The target was a DUF3024 domain-containing protein from Desulfosarcina: MSFSEFELKRIDKLVGTFCRNRVPERARDQLRYSFRVEGQNVIVSEERNRRGKQEGWVVLDIARFRYVKSTRRWKLYWMRISGKWQLYEPCNEDKNLETLIEAIGKDTYGCFFG

The starting binder was a nanobody: QVQLVESGGGLVQAGGSLRLACIASGRTFDQYHMAWFRQAPGKEREFVAAIRSKLGRTYYGESVKGRFTISRDNAKNTVYLQMNRLKPEDTAVYFCAADLASPYPLDDEDFILFWGQGTQVTVSS

In silico complex, binder last:
């Protein structure tokens, strides 16, 4: 199963805006956020480049939104140091993707951004 | 844009204390990990202390552990470094540093996004 064109445009608007807005303009040569869609998953990554170095971008997956079609709800996961995804218990699911995006932006417990 | 302005440096006798402050401009201070680095003449910049944006976890360089305390006041957009039992070896320019909150370690200066201008601390015998 894959997302419709309408769903993909909405994901790009919501998640893409989060990615663009998080990074101050002056920092964008060192830090950016991106997302990718894999099946019913939307994965947000942090990408970093060392100051003054041309070593390429180091990529770290930080959040995963999984859409469960049978329930029409999104589930939110965070990346553990082990490299395993863990369900984000404080706000683990919602029908509105916006609610989960707000939760990662707040990052109350430092799960997504340390 | 984030601007960092240090204050509180000066001349102090060995065994004395000094409190540095760094005021950050900008609306998202609570999204930043904050740190202090220092650089003595002729030496490389070294990590001193860091405090994460969430939960207030702190980290210290081995040479200052137990003597220095980092803290933050998000309402005032300010990070502090309380320096006690100062030694002549603590003489350096102290730099405030900020990185947008991230899983990466704070002690790697190559990932720091914003630096202050520095404030001189001189510890005399």
């Amino acid at each position: 199963m894959s997302f419709s064109e309408f769903e993909l445009k909405r994901i790009d608007k919501l998640v893409g805006t989060f990615c663009r807005n998080r990074v101050p303009e002056r920092a964008r040569d060192q830090l950016r956020y991106s997302f990718r869609v894999e099946g019913q998953n939307v994965i947000v990554s942090e990408e970093r480049n060392r100051r003054g170095k041309q070593e390429g971008w180091v990529v770290l997956d930080i959040a995963r939104f999984r859409y469960v079609k049978s329930t029409r709800r999104w589930k939110l996961y965070w990346m553990r140091i082990s490299g395993k995804w863990q369900l984000y218990e404080p706000c683990n699911e919602d029908k509105n993707l916006e609610t989960l995006i707000e939760a990662i932006g707040k990052d109350t417990y430092g799960c997504f951004f340390g | 844009q984030v601007q960092l302005v240090e204050s509180g440096g000066g001349l102090v006798q060995a065994g004395g204390s000094l409190r540095l402050a760094c005021i950050a401009s900008g609306r998202t201070f609570d999204q930043y990990h904050m740190a202090w680095f220092r650089q003595a003449p002729g030496k490389e910049r070294e990590f001193v202390a860091a405090i994460r944006s969430k939960l207030g976890r702190t980290y210290y360089g081995e040479s200052v552990k137990g003597r220095f305390t980092i803290s933050r006041d998000n309402a005032k957009n300010t990070v502090y470094l309380q320096m006690n039992r100062l030694k002549p070896e603590d003489t350096a320019v102290y730099f405030c540093a900020a990185d947008l909150a991230s899983p990466y370690p704070l002690d790697d200066e190559d990932f720091i996004l914003f630096w202050g201008q520095g404030t001189q601390v001189t510890v005399s015998s």

Residues are numbered sequentially along each chain, not by an antibody scheme. All structures and binding effects were computed with a model rather than measured.

The site on the target comprised a helix-and-loop stretch from R22 to L31, strands bearing E46, R48, V58, L60 and I62, a basic loop containing R50, R51 and K53, and the C-terminal segment from G105 to G114. The nanobody's CDR3 made most of the contacts, while CDR1 and CDR2 met the C-terminal segment. Each mutant was built on and compared with the baseline, the best design up to that point.

## Mutant 1: L55Y+A101L+D110I

With L55Y+A101L+D110I in the binder, predicted binding fell sharply. The model could not place this mutant reliably. In the baseline, binder L55 had rested on target Y109, binder A101 on target F113, and binder D110 had formed a salt bridge with target R50. Isoleucine cannot make that bridge, but any of the three changes could have been responsible.

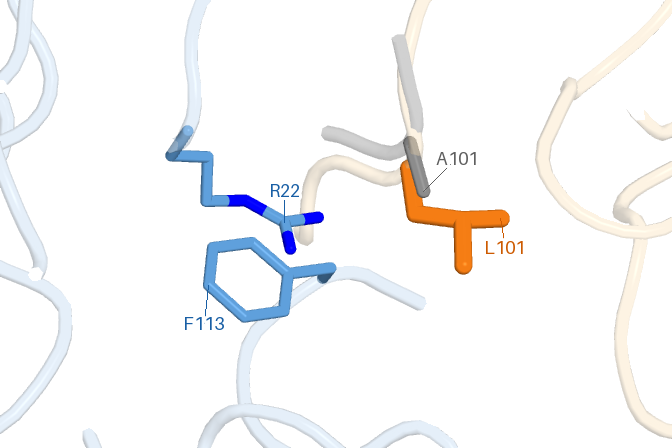
A101L beside target R22 and F113, with the old side chain gray, the new one orange and target residues blue. The close-ups each come from a single predicted structure, whose polar contacts are dashed; the description keeps to bonds found in a majority of the models.

## Mutant 2: A101R+P103R

Looking at A101R+P103R, the predicted verdict was neutral. In CDR3, R101 gained a salt bridge to target D107 but sat near the like-charged target R22. Binder R103 traded proline's contact with target L60 for target M79 and F112. Elsewhere, binder S102 lost its hydrogen bond to target E46 and CDR2 lost some packing, so gains and losses may have cancelled.

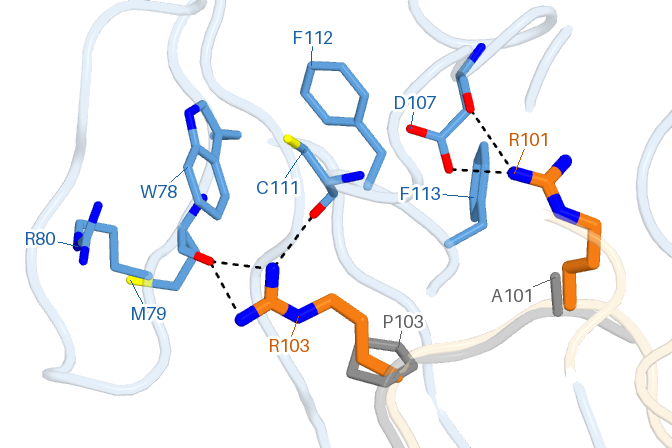
A101R+P103R with target M79, D107, F112 and F113.

## Mutant 3: A101K

In terms of predicted binding, A101K was a long step backward. No dependable complex emerged to replace the one in which the alanine lay against target F113. Neither length nor positive charge alone explains this, since arginine had been tolerated here alongside P103R.

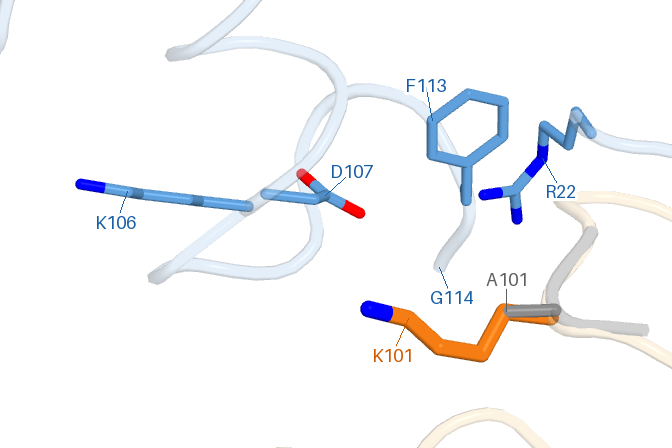
A101K with target R22, K106, D107 and F113.

## Mutant 4: F111I

For F111I, predicted binding held. The isoleucine kept the backbone hydrogen bond to target R48 and the contact with target R50, but no longer lay against R48. Neighboring binder D110 also lost its salt bridge to R50. Neither interaction seemed indispensable here.

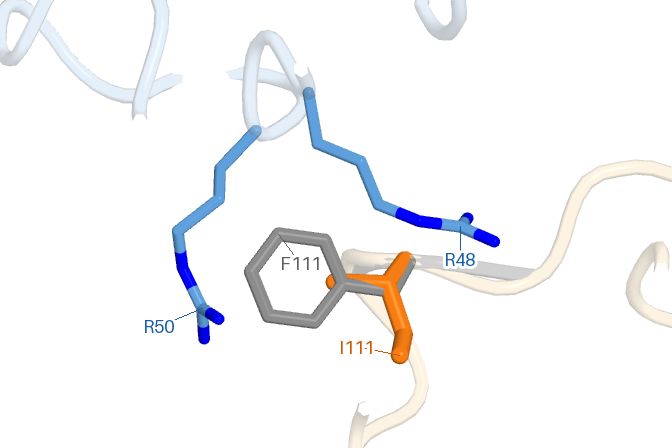
F111I with target R48 and R50.

## Mutant 5: D99Q+F111Q+F114Y

When D99Q+F111Q+F114Y was made in CDR3, predicted binding went down. Neutral Q99 gave up the salt bridge to target R48, and Q111 hydrogen-bonded to that arginine but lost the ring's packing against it and target R50. Binder Y114 kept target R26 but left P24. The cost could not be assigned to any one change.

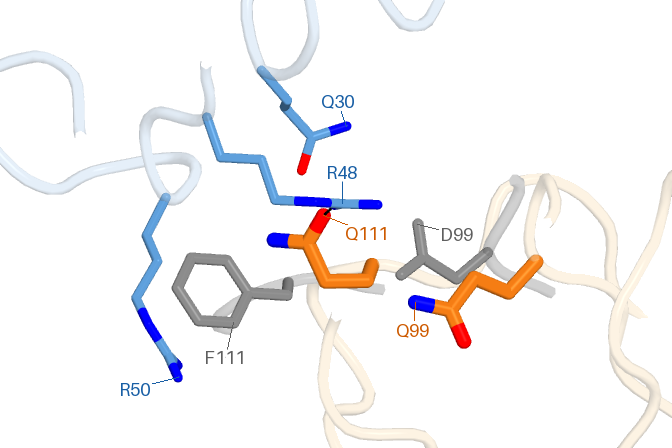
D99Q+F111Q with target Q30, R48 and R50.

## Mutant 6: Y32S

The computed verdict on Y32S was unfavorable. This CDR1 tyrosine had only grazed target P24, and the serine made no lasting contact. So small a loss hardly explains the result; the ring may have helped support the binder's own loops.

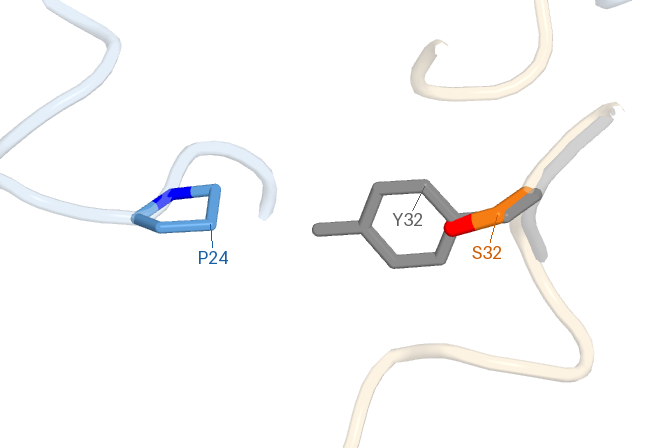
Y32S with target P24.

## Mutant 7: F114K

Relative to the baseline, F114K was a large predicted setback. The phenylalanine, at the end of CDR3, had covered target P24 and R26, whereas the lysine mutant had no reliable placement. A flat, nonpolar ring suits proline and the stalk of an arginine; lysine probably sacrificed that fit while bringing like charges together.

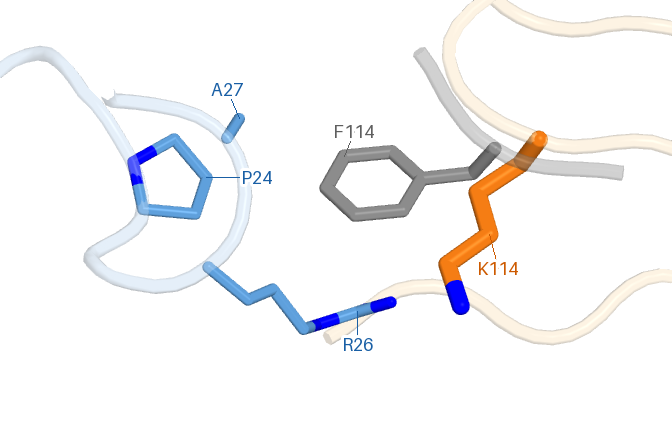
F114K with target P24, R26 and A27.

## Mutant 8: F111W

With F111W, predicted binding improved. The tryptophan preserved the contacts with target R48 and R50 and added N49, while binder D110 gained contact with target K53. The broader ring probably covered this arginine-rich surface more fully, outweighing backbone hydrogen bonds lost at binder L100 and A101. F111W was carried forward.

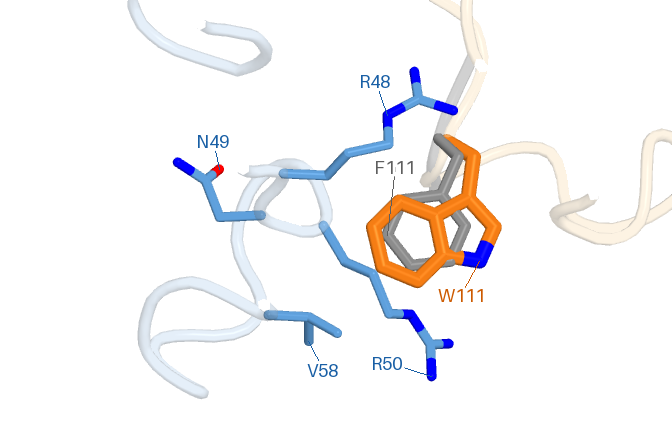
F111W with target R48, N49, R50 and V58.

## Mutant 9: R52K+A101S+P103H

On making R52K+A101S+P103H, predicted binding went up. In the new baseline, binder P103 had lacked a steady contact; H103 nestled against target E46, L60, I62 and F113, hydrogen-bonding to E46 and the backbone of target F112. Binder S101 traded alanine's contact with target R48 for a hydrogen bond to E46, and K52 in CDR2 sat more firmly against target G114. Histidine's polar ring plausibly suited this mixed patch, but the credit was shared, and all three changes were kept.

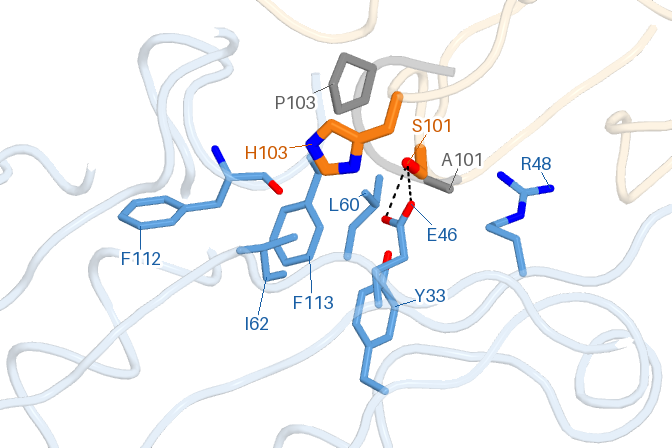
A101S+P103H with target E46, R48, L60, I62, F112 and F113.

## Mutant 10: H103D+F114I

For H103D+F114I, the predicted verdict was strongly unfavorable. Binder D103 lost the histidine's whole network and merely brushed target G114, perhaps repelled by target E46. Binder I114 only skimmed target P24 and R26, where phenylalanine had lain against both and A27. Either loss could have dominated.

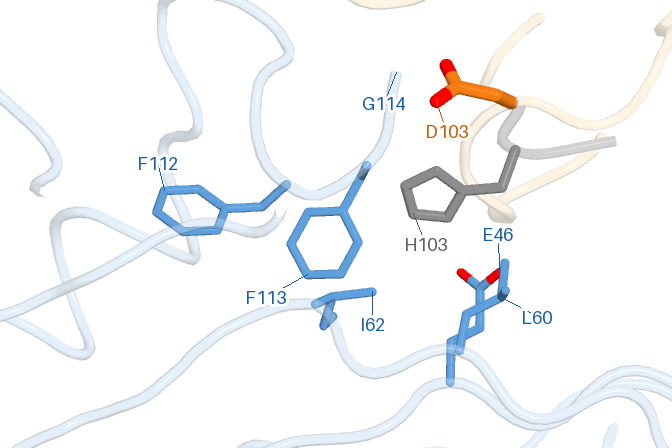
H103D with target E46, L60, I62, F112, F113 and G114.

## Mutant 11: L113G

As modelled, L113G was a major step down from the baseline. The glycine retained the backbone hydrogen bond to target R51, but the leucine's contacts with target A27, Q30 and L31 vanished. This single change suggested that filling the patch mattered, although glycine may also have loosened CDR3.

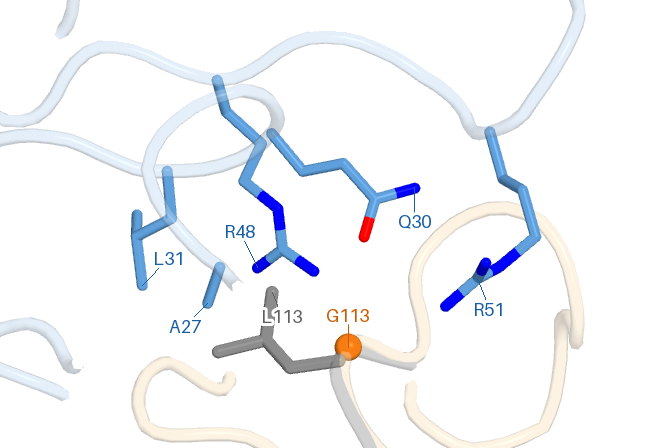
L113G with target A27, Q30, L31 and R51.

## Mutant 12: H103R

In the case of H103R, predicted binding worsened. The arginine still reached target L60 and I62, but lost target F113 and the hydrogen bonds to target E46 and F112. A positive charge did not secure a salt bridge to E46, and the compact ring apparently fitted better.

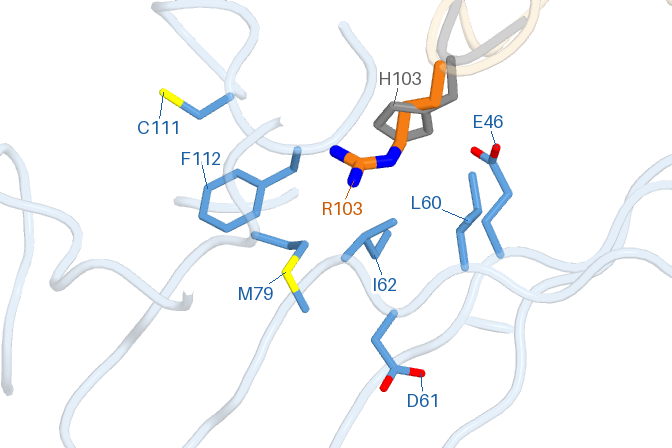
H103R with target E46, L60, I62 and F112.

## Mutant 13: S102I

With S102I in CDR3, predicted binding dropped. The isoleucine kept the main-chain hydrogen bond to target F113 and added contact with target G114, while binder L100 lost a backbone bond to target R22. The contacts gave no clear explanation, though a branched side chain may have strained the loop.

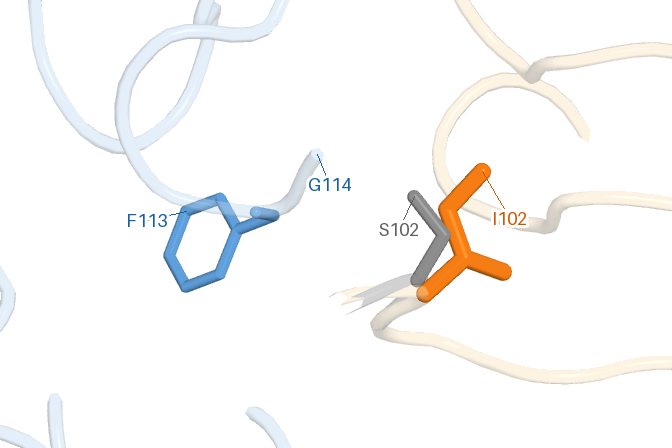
S102I with target F113 and G114.

## Mutant 14: L55S+L113Y

Looking at L55S+L113Y, the computed verdict was heavily unfavorable. The short binder S55 no longer reached target Y109. Binder Y113 touched target R26, A27 and Q30, but lost L31 and the backbone bond to target R51. Tyrosine may have been too bulky to seat like leucine, though its effect was not separated from that of L55S.

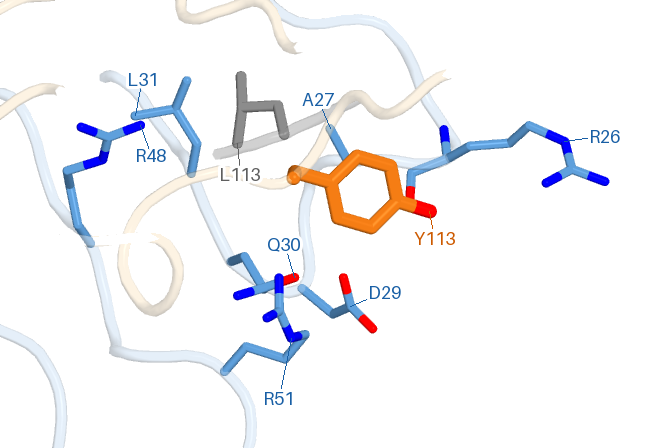
L113Y with target R26, A27, Q30, L31 and R51.

## Mutant 15: Q31S

In predicted binding, Q31S was neither a gain nor a loss. Glutamine and serine alike made only glancing contact with target R22 and G105, as would fit a CDR1 position at the rim of the interface.

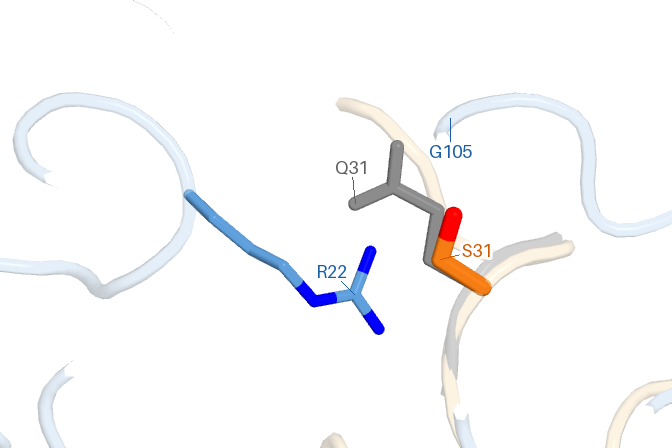
Q31S with target R22 and G105.

## Mutant 16: Y104H+P105G

For Y104H+P105G, predicted binding improved. Binder H104 lay against target R48 and V58 as the tyrosine had, and neither residue at binder position 105 held a steady contact. Binder S101 gained a backbone bond to R48, while binder H103 lost its contacts with target E46. This exchange did not obviously explain the gain; replacing rigid proline may have let CDR3 settle differently. Both changes were carried forward.

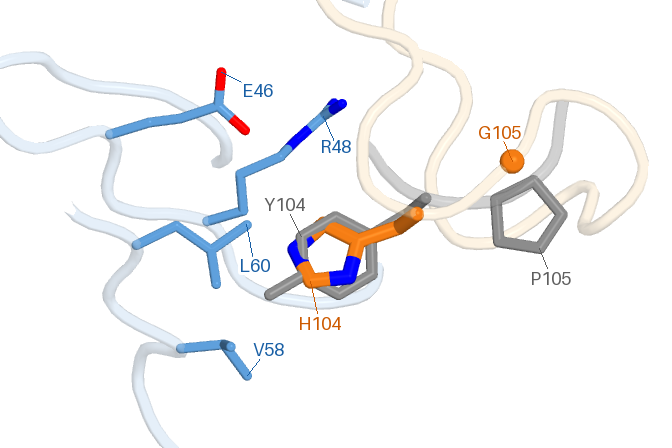
Y104H+P105G with target E46, R48, V58 and L60.

## Mutant 17: D108W+F114D

When D108W+F114D was introduced, predicted binding fell steeply. Binder W108 forfeited the salt bridge to target R50 and found no substitute. Binder D114 lost target P24, R26 and A27, without pairing stably with the arginine. That position seemed to need nonpolar surface more than opposite charge, although either change could have caused the fall.

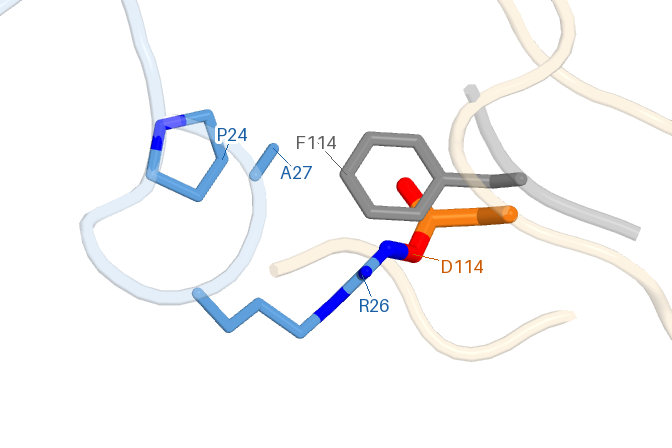
F114D with target P24, R26 and A27.

## Mutant 18: S102Q+D110E+L113D

The predicted verdict on S102Q+D110E+L113D was very unfavorable. The model found no trustworthy arrangement. Binder S102 had sat against target G114, binder D110 had bridged to target R50 and K53, and binder L113 had covered target A27, Q30 and L31. Putting a charge on that largely nonpolar patch was a plausible cause, but was not tested alone.

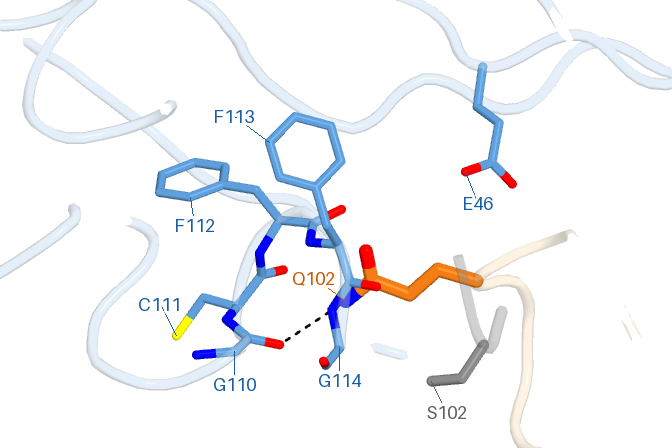
S102Q with target E46, F112, F113 and G114.

## Mutant 19: K54Y+F114W

Compared with the baseline, K54Y+F114W was a predicted step backward. In CDR2, Y54 kept only target T108, losing the lysine's hydrogen bond to the backbone of target K106 and its contacts with target D107 and G110. Binder W114 held target P24 and A27 but not R26. The larger rings bought no extra coverage, and their separate effects remained unknown.

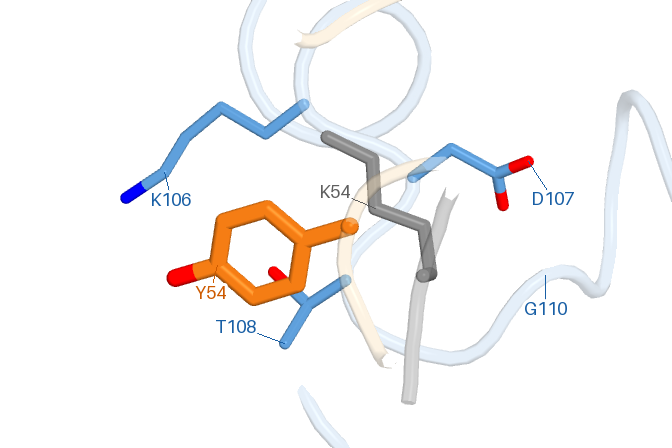
K54Y with target K106, D107, T108 and G110.

## The final design

The best design was mutant 16, carrying R52K+A101S+P103H+Y104H+P105G+F111W. Its interface was modelled confidently, and it was predicted to bind far better than the start.

Its sequence was: QVQLVESGGGLVQAGGSLRLACIASGRTFDQYHMAWFRQAPGKEREFVAAIKSKLGRTYYGESVKGRFTISRDNAKNTVYLQMNRLKPEDTAVYFCAADLSSHHGLDDEDWILFWGQGTQVTVSS

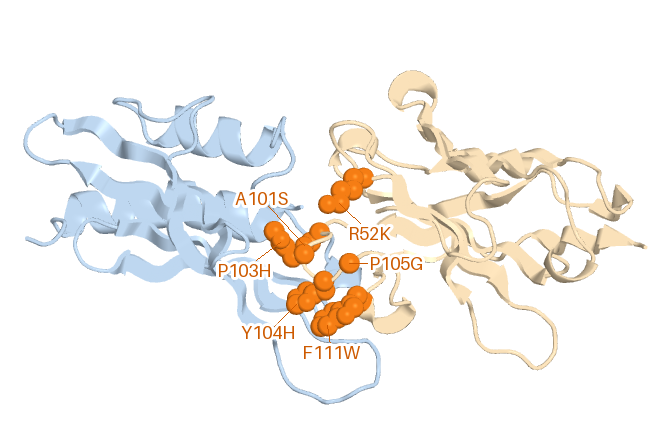
The whole final complex, with the target pale blue, the binder pale orange and side chains that differ from the start as orange spheres.

## What the target wants

The predictions favored an interface carried by CDR3. Single changes supported leucine at binder position 113 against target A27, Q30 and L31; phenylalanine at 114 over target P24 and R26; tryptophan at 111 along target R48 to R50; and histidine at 103 by target L60 and F113. They also favored keeping a small serine at binder position 102 and the tyrosine at 32.

Evidence for the other binder positions came only from combined changes. The best design had aspartates at 99, 108 and 110 facing target R48, R50 and K53, with K52, K54 and L55 along the target's C-terminal segment. It also had serine at 101 near target E46, and histidine followed by glycine at 104 and 105.

The predictions argued against lysine at binder positions 101 and 114, arginine in place of H103, isoleucine at 102 and removing the side chain at 113. Every mutant that replaced binder L113 or F114 was predicted to bind less well, whether the change came alone or with others.